Fitting a nanobody to a four-helix bundle protein

A helical surface that mixes oily side chains with lysines, arginines and glutamates poses a chemical problem: a binder must cover the hydrocarbon without stranding charged groups away from water or a partner. This site, on a four-helix bundle protein from Bacteroidota, was such a surface, and the binder was a nanobody. All structures and effects described here are model predictions, untested by experiment.

Target: MVLIEKAIMQDFRKLMVWQKAHQLVLEVYRVSNRFPKEEVYGLTNQLRRASVSIPANIAEGCGKYSDKDIANYFQISLGSLHETEYYFLLCKELGYLTPEEHASLQAVLQAIKAMLIRLIQKVRQAS

Starting nanobody: QVQLVESGGGLVQAGGSLRLSCAASGATISTLLMTWFRQAPGKEREFVAAVLDDPDDTTYLPSVKGRFTISRDNAKNTVYLQMSSLKPEDTAVYYCGGTSDPFLVDERVVKYWGQGTQVTVSS

The predicted pose of the binder on its target:
Amino acid sequence: MVLIEKAIMQDFRKLMVWQKAHQLVLEVYRVSNRFPKEEVYGLTNQLRRASVSIPANIAEGCGKYSDKDIANYFQISLGSLHETEYYFLLCKELGYLTPEEHASLQAVLQAIKAMLIRLIQKVRQAS
Amino acid sequence: QVQLVESGGGLVQAGGSLRLSCAASGATISTLLMTWFRQAPGKEREFVAAVLDDPDDTTYLPSVKGRFTISRDNAKNTVYLQMSSLKPEDTAVYYCGGTSDPFLVDERVVKYWGQGTQVTVSS
């Protein structure tokens, strides 16, 4: 990473991918409030945890010193993103999300995925 | 030589609307992250909105979300900021910016700046 970019990135709020991931989490909490109460400690909890891990691991990566460590945490975030994608599919197939809600969430998640992959490549390319 | 020229600023009463334009010349904006920043008197320049190469990929300063809309018209090489429900706190010089860095929303990575256009919102 170029030094000025690395310094700016220490504030994770400066990353567009973090901002989009944070907004996705807010939307996940909003839609999952309507899930059946029997899921509170089940699928609702699992979906929320996976989605929160996306911006949380980006933020943690931003606090790392080496490009290798930064990229490793962004890679962990990408893993949580794939886990969240599975839960979106499962929630749709169980009827907890309408097809329209799933399509909207999936579109945002795909945009985050693409940006995160490009960011990981940029961080690894610089080293 | 890349130039960005803002227009559409002016004086408006609180609750009113304005549309800012940023016309680019000397390069296409199609591959740039296009941004609006603003600077009120005595304050630091602050981020307002950004639009990526995908026109549906936008982000906003929380205090303007829902009131302001950034858009791009790559065929006209122009970026817009539609401002509605304007408040006196929105009074500032508005600057259009362009960067090849699609990841960061910070003035220090902005490569091209416009001259600014004044927006004044009276109470």
């Amino acid at each position: 990473m170029v030094l000025i970019e690395k310094a700016i990135m220490q504030d994770f709020r400066k990353l567009m991918v973090w901002q989009k991931a944070h907004q996705l989490v807010l939307e996940v909490y909003r839609v999952s409030n309507r899930f059946p109460k029997e899921e509170v400690y089940g699928l609702t909890n699992q979906l929320r945890r996976a989605s929160v891990s996306i911006p949380a691991n980006i933020a943690e990566g931003c606090g790392k010193y080496s490009d290798k460590d930064i990229a490793n945490y962004f890679q962990i975030s990408l893993g949580s993103l794939h886990e969240t994608e599975y839960y979106f599919l499962l929630c749709k197939e169980l009827g907890y999300l309408t097809p329209e809600e799933h399509a909207s969430l999936q579109a945002v998640l795909q945009a985050i995925k693409a940006m995160l992959i490009r960011l990981i490549q940029k961080v690894r390319q610089a080293s | 030589q890349v130039q960005l020229v803002e227009s559409g600023g002016g004086l408006v009463q609180a609750g009113g609307s304005l549309r800012l334009s940023c016309a680019a010349s000397g390069a296409t904006i199609s591959t740039l992250l296009m941004t609006w920043f603003r600077q009120a008197p005595g304050k630091e320049r602050e981020f307002v909105a950004a639009v990526l190469d995908d026109p549906d990929d936008t982000t906003y300063l929380p205090s303007v979300k829902g009131r302001f809309t950034i858009s791009r018209d790559n065929a006209k090489n122009t970026v817009y900021l539609q401002m509605s429900s304007l408040k006196p706190e929105d009074t500032a010089v508005y600057y259009c910016g362009g960067t090849s860095d699609p990841f960061l929303v910070d003035e220090r990575v902005v490569k091209y700046w416009g001259q600014g256009t004044q927006v004044t919102v009276s109470s």

Residues are numbered sequentially along each chain, not by an antibody scheme. At the start, the binder's CDR3 loop made most of the contacts, with Phe103 and Val105 hydrogen-bonded backbone to backbone with the target's Met16 and Lys14. Each round mutated the running best and was compared with it.

Round 1. R108L and V109T, both in CDR3, weakened the modelled interaction. Arg108 had rested against the target's Ile8, whereas leucine only grazed Ile4 and Ile8. Position 109 stayed marginal. Arginine's long stem may have covered Ile8 better, though the two mutations were not separated.

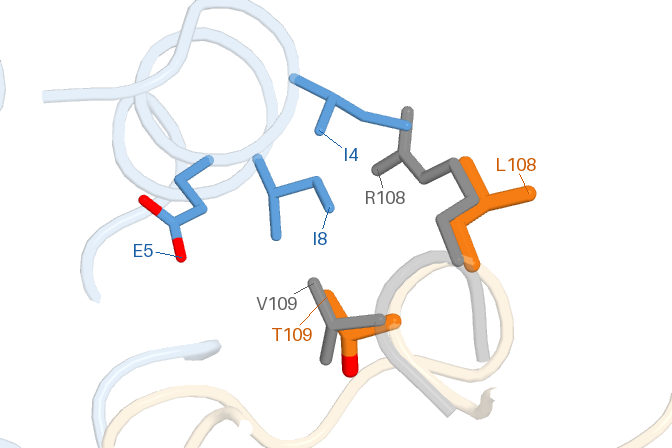
R108L and V109T beside target Ile4, Glu5 and Ile8, with old side chains gray, new ones orange and target residues blue. Throughout, dashed lines are the polar contacts of just the one model drawn; the text counts only contacts that most of the models share.

Round 2. The CDR3 pair L104D and V105Q was computed to be highly unfavorable. Leu104 had nestled among the target's Glu5, Ile8, Lys14 and Leu15, and Val105 against Lys14 and Met16. With both made polar, no reliable binding position emerged, plausibly because hydrophobic cover was lost and aspartate would lie near Glu5.

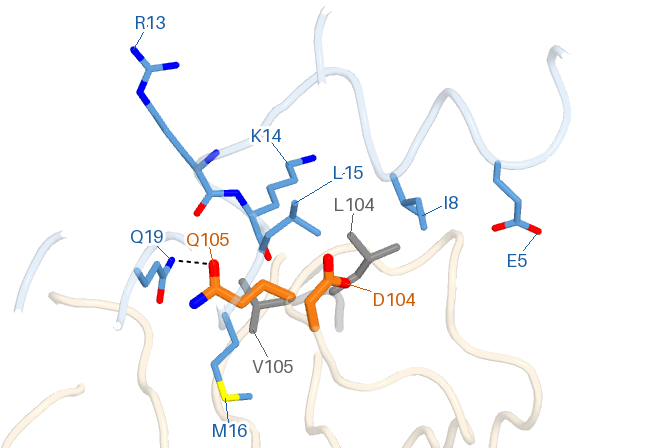
L104D and V105Q with target Glu5, Ile8, Lys14, Leu15 and Met16.

Round 3. With D101R and V105E in CDR3, the modelled interaction became much weaker, and the nanobody could not be placed with confidence. Asp101 had sat near the target's like-charged Glu5 but formed a salt bridge with its Lys122. Reversing that charge would sacrifice the bridge, while glutamate put a charge where valine had packed. Either could have been responsible.

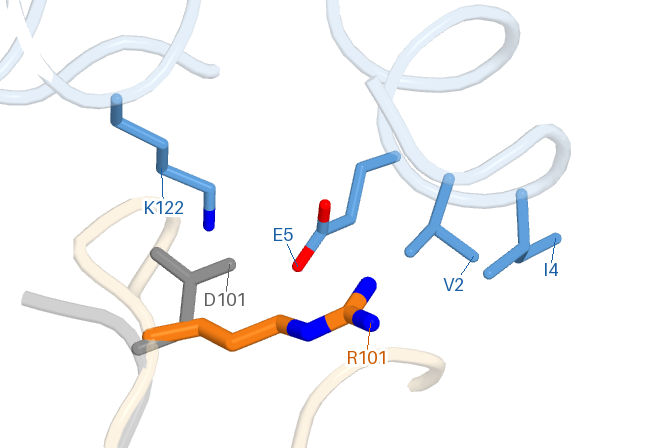
D101R, superimposed on the earlier design's pose, near target Glu5 and Lys122.

Round 4. L104F with V109Y was expected to hurt binding. Phenylalanine reached the target's Met9 but gave up Lys14, and tyrosine hydrogen-bonded to Glu5 while lying against Ile8. The binder's Leu33, in CDR1, also left target Met16. The larger rings made new contacts, but apparently at a cost to the existing fit.

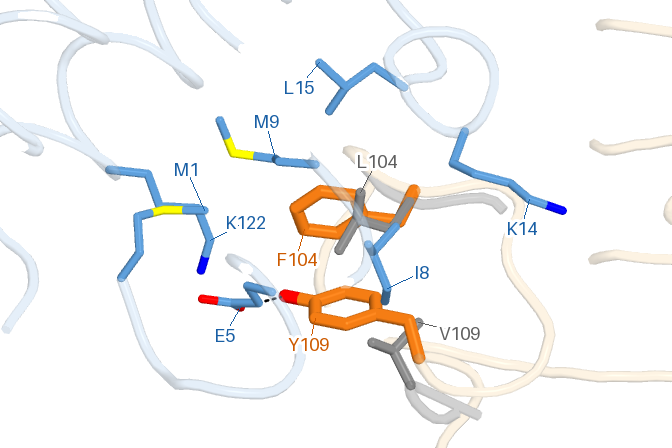
L104F and V109Y among target Glu5, Ile8, Met9, Lys14 and Leu15.

Round 5. Combining F103Y and R108S greatly weakened the modelled interaction. Phe103 had lain against the target's Arg118, Leu119 and Lys122, a largely hydrocarbon bed. Tyrosine added a hydroxyl there, and serine removed most of the side chain covering Ile8. No dependable pose remained to show which mattered.

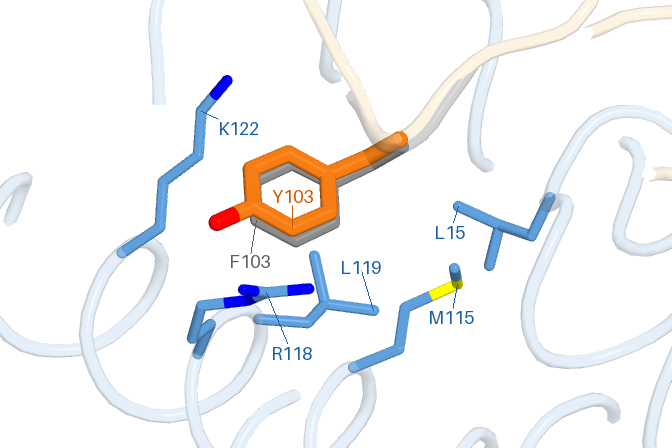
F103Y with target Leu15, Met115, Arg118, Leu119 and Lys122.

Round 6. L104K alone was computed to be strongly unfavorable. The model found no settled arrangement once leucine was gone from beside the target's Ile8 and Leu15. Together with round 2, this suggested that the pocket tolerated charge poorly, even a positive one that might have paired with nearby Glu5.

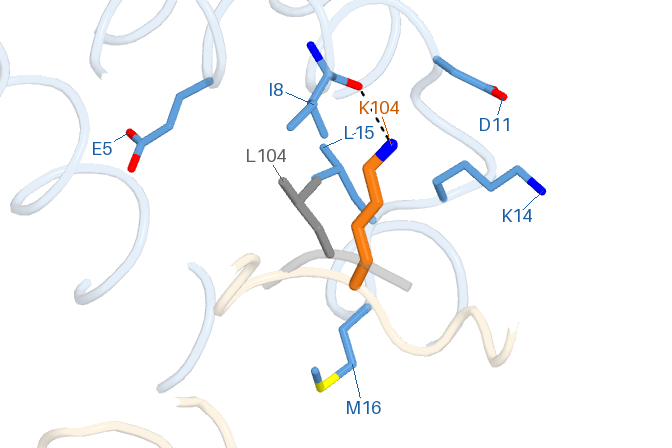
L104K near target Glu5, Ile8, Lys14 and Leu15.

Round 7. T58S in CDR2 and V105I strengthened the modelled interaction, and the pair became the running best. Serine only brushed the target's Met16 and Lys20. Isoleucine kept the backbone bond and packing with Lys14, but neither it nor the binder's Leu33 now packed against Met16. These contacts did not explain the gain.

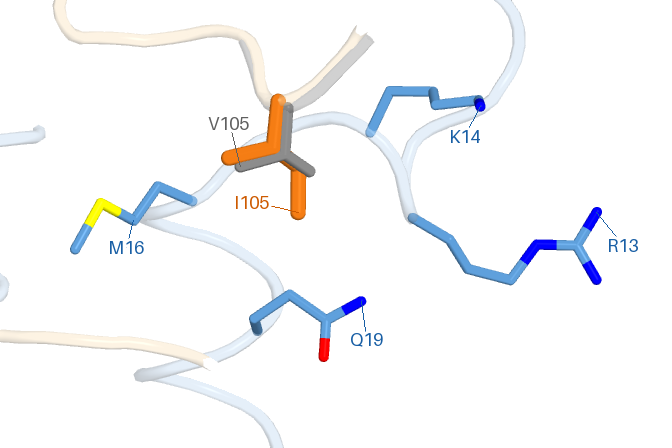
V105I beside target Arg13, Lys14, Met16 and Gln19.

Round 8. S58N and V109Y were expected to hurt considerably. The backbones of Asn58 and binder Asp56 gained hydrogen bonds to the target's Lys20, and packing on Met16 returned. However, Tyr109 settled against target Leu3, and the binder's Leu104 lost Glu5 and Ile8. The disturbed CDR3 seating probably outweighed the additions.

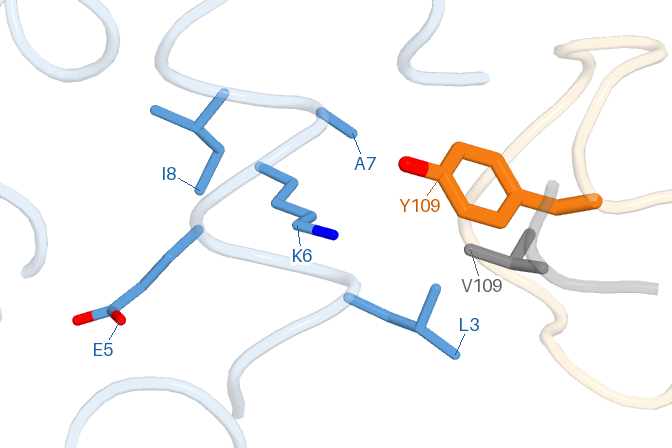
V109Y near target Leu3, Glu5 and Ile8.

Round 9. S58E with I105T was computed to be favorable, and both were carried forward. Threonine kept the backbone pairing with the target's Lys14 and traded packing for hydrogen bonds to Gln19 and the Lys14 backbone. It is branched like valine and isoleucine, but its hydroxyl can satisfy polar neighbors. Glu58 bonded through its backbone to target Lys20, and the binder's Asp57 gained contact with Ala111. Either mutation could have supplied the benefit.

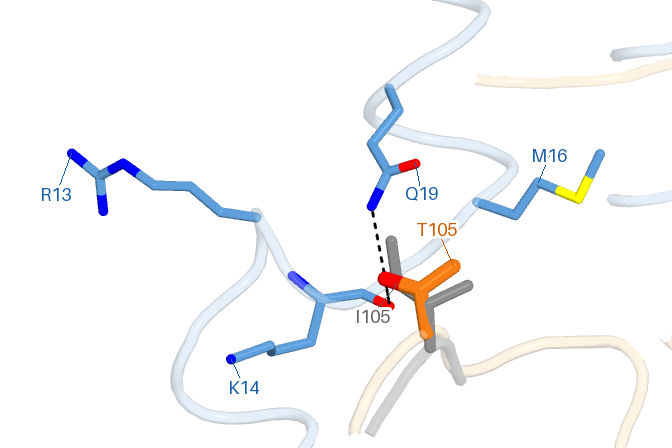
I105T with target Arg13, Lys14, Met16 and Gln19.

Round 10. The modelled interaction grew stronger with T99S, which joined the running best. Neither threonine nor serine at this CDR3 position touched the target consistently, so any explanation, such as an easier fit of the loop to its bound shape, remained conjecture.

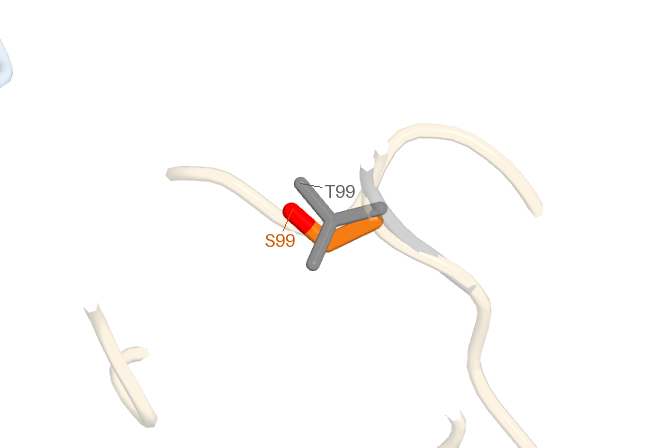
T99S, with no target residue close enough to be drawn.

Round 11. F103W and R108Q made the modelled interaction far weaker. Tryptophan held the backbone bond to the target's Met16 and still met Arg118 and Leu119, but lost Lys122. Glutamine retained Ile8, while the binder's Thr59 stopped packing against Gln19. The bulkier ring may have fitted poorly, although losing arginine's charge could also have contributed.

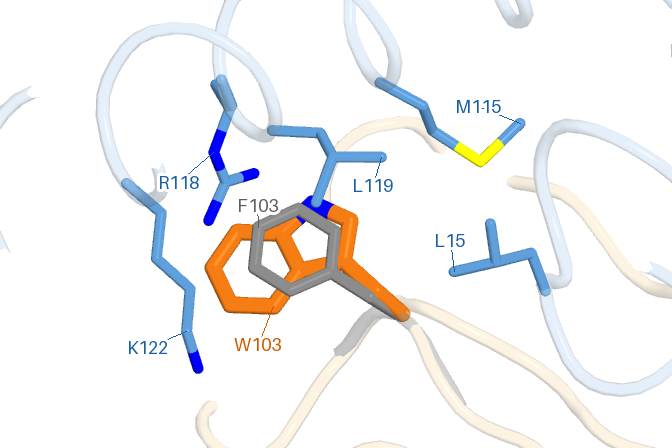
F103W with target Leu15, Met115, Arg118, Leu119 and Lys122.

Round 12. F103Y paired with T105V was expected to hurt. Tyrosine preserved phenylalanine's contacts, so it did not always disrupt the pose as the round 5 pair had. Valine restored packing on the target's Lys14 but lacked threonine's two extra hydrogen bonds. That loss was a plausible cause, despite a new bond from the binder's framework Lys65 to target Gln23.

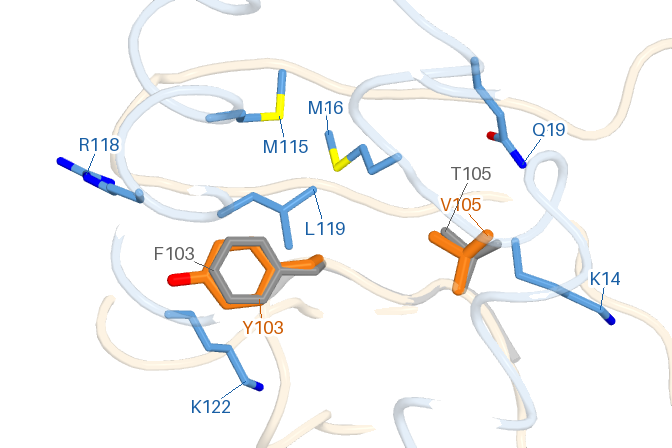
F103Y and T105V with target Lys14, Met16, Gln19, Arg118, Leu119 and Lys122.

Round 13. On its own, E58K was computed to be very unfavorable. The backbone bond to the target's Lys20 vanished, and other CDR2 residues let go: Asp54 of target Arg118, and Pro55 of Ala111 and Ala114. The bond from binder Lys65 to Gln23 reappeared without compensating. A positive charge near this lysine-rich surface probably displaced the loop.

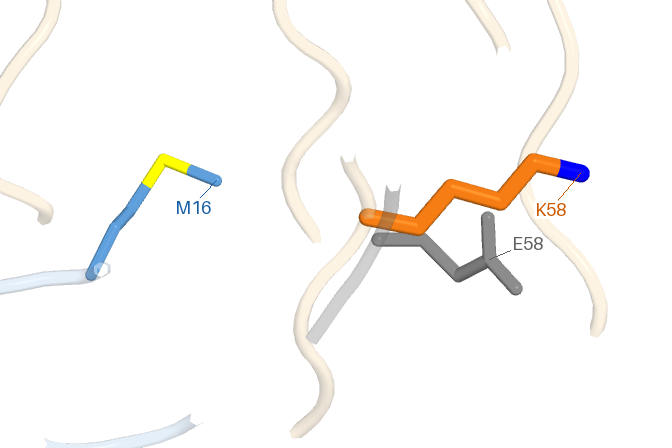
E58K near target Met16.

Round 14. L33F with D54E left the modelled interaction much weaker. Phenylalanine reached the target's Arg118, but Glu54 only skimmed that residue, losing the backbone hydrogen bond Asp54 had made. Binder Pro55 lost target Met115, Thr59 its bond to Gln19, and Lys65 its contact with Gln23. Although binder Ala50 gained Met16, the added bulk seemed to unsettle CDR2.

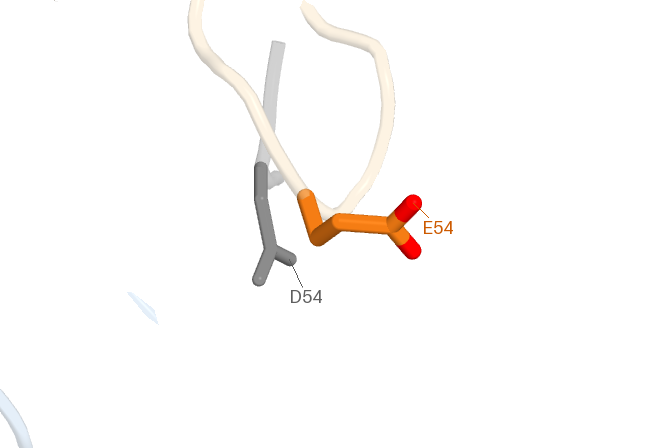
D54E, with no target residue near enough to be shown.

Round 15. D57N and F103K were expected to hurt severely, and yielded no trustworthy complex. Asp57, in CDR2, had formed a salt bridge with the target's Lys20, which neutral asparagine could not. Lysine replaced an aromatic ring with a positive charge beside target Arg118 and Lys122. Both were plausible liabilities.

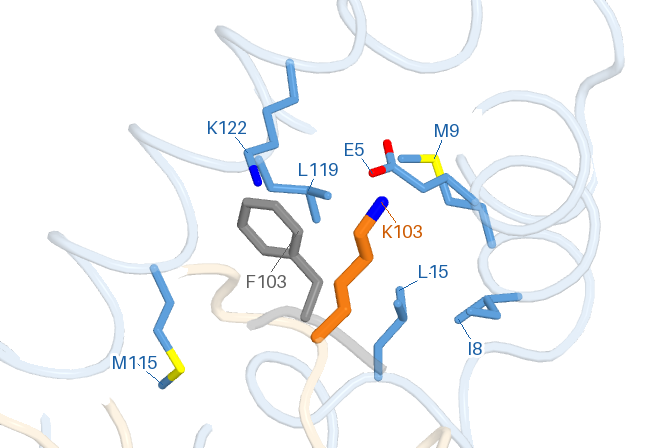
F103K with target Leu15, Met115, Leu119 and Lys122.

Round 16. D106V and R108F in CDR3 were computed to be deeply unfavorable, with no well-defined pose. Asp106 had salt-bridged the target's Lys14, and both original residues had touched Ile8. Greasier replacements might have suited Ile8, but could not pair with the lysine's charge.

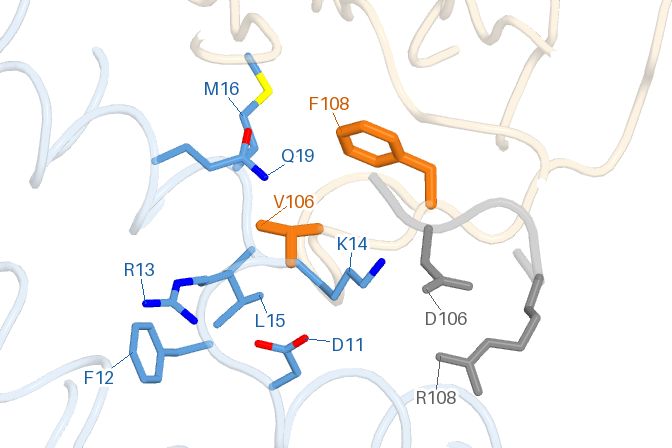
D106V and R108F, overlaid on the earlier design's pose, near target Asp11, Arg13 and Lys14.

The best design overall came from round 10 and carried T58E, T99S and V105T. Its modelled interaction was far stronger than the starting one, with a confidently predicted interface.

Final nanobody: QVQLVESGGGLVQAGGSLRLSCAASGATISTLLMTWFRQAPGKEREFVAAVLDDPDDETYLPSVKGRFTISRDNAKNTVYLQMSSLKPEDTAVYYCGGSSDPFLTDERVVKYWGQGTQVTVSS

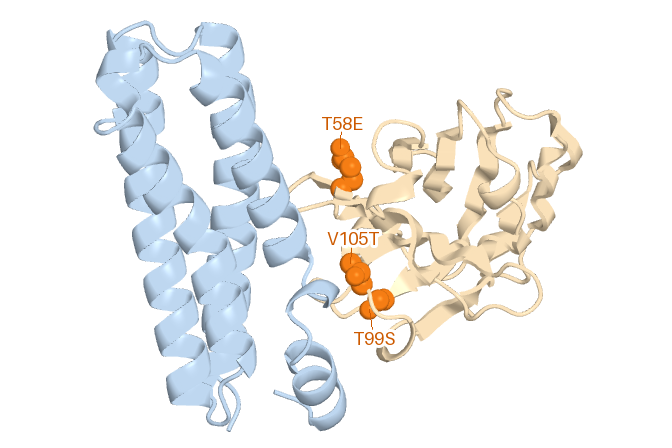
The whole final complex, with the target pale blue, the binder pale orange and side chains that differ from the start as orange spheres.

For this target, the predictions favored a CDR3 with hydrophobic anchors of moderate size: Phe103 against the target's Arg118, Leu119 and Lys122, and Leu104 against its Ile8, Met9 and Leu15. They favored a small, branched hydrogen-bonding residue, Thr105, facing target Lys14 and Gln19, with serine at binder position 99 and Arg108 retained over Ile8. Around this core, the binder's Asp57, Asp101 and Asp106 paired with the target's Lys20, Lys122 and Lys14, while Asp54 and Glu58 anchored CDR2 through backbone bonds.

The clearest things to avoid, each tested alone, were lysine at binder positions 58 and 104. On the less certain evidence of paired mutations, the predictions also disfavored removing the salt-bridging aspartates, replacing Phe103 or Arg108, and adding bulk at 33, 54, 104 or 109.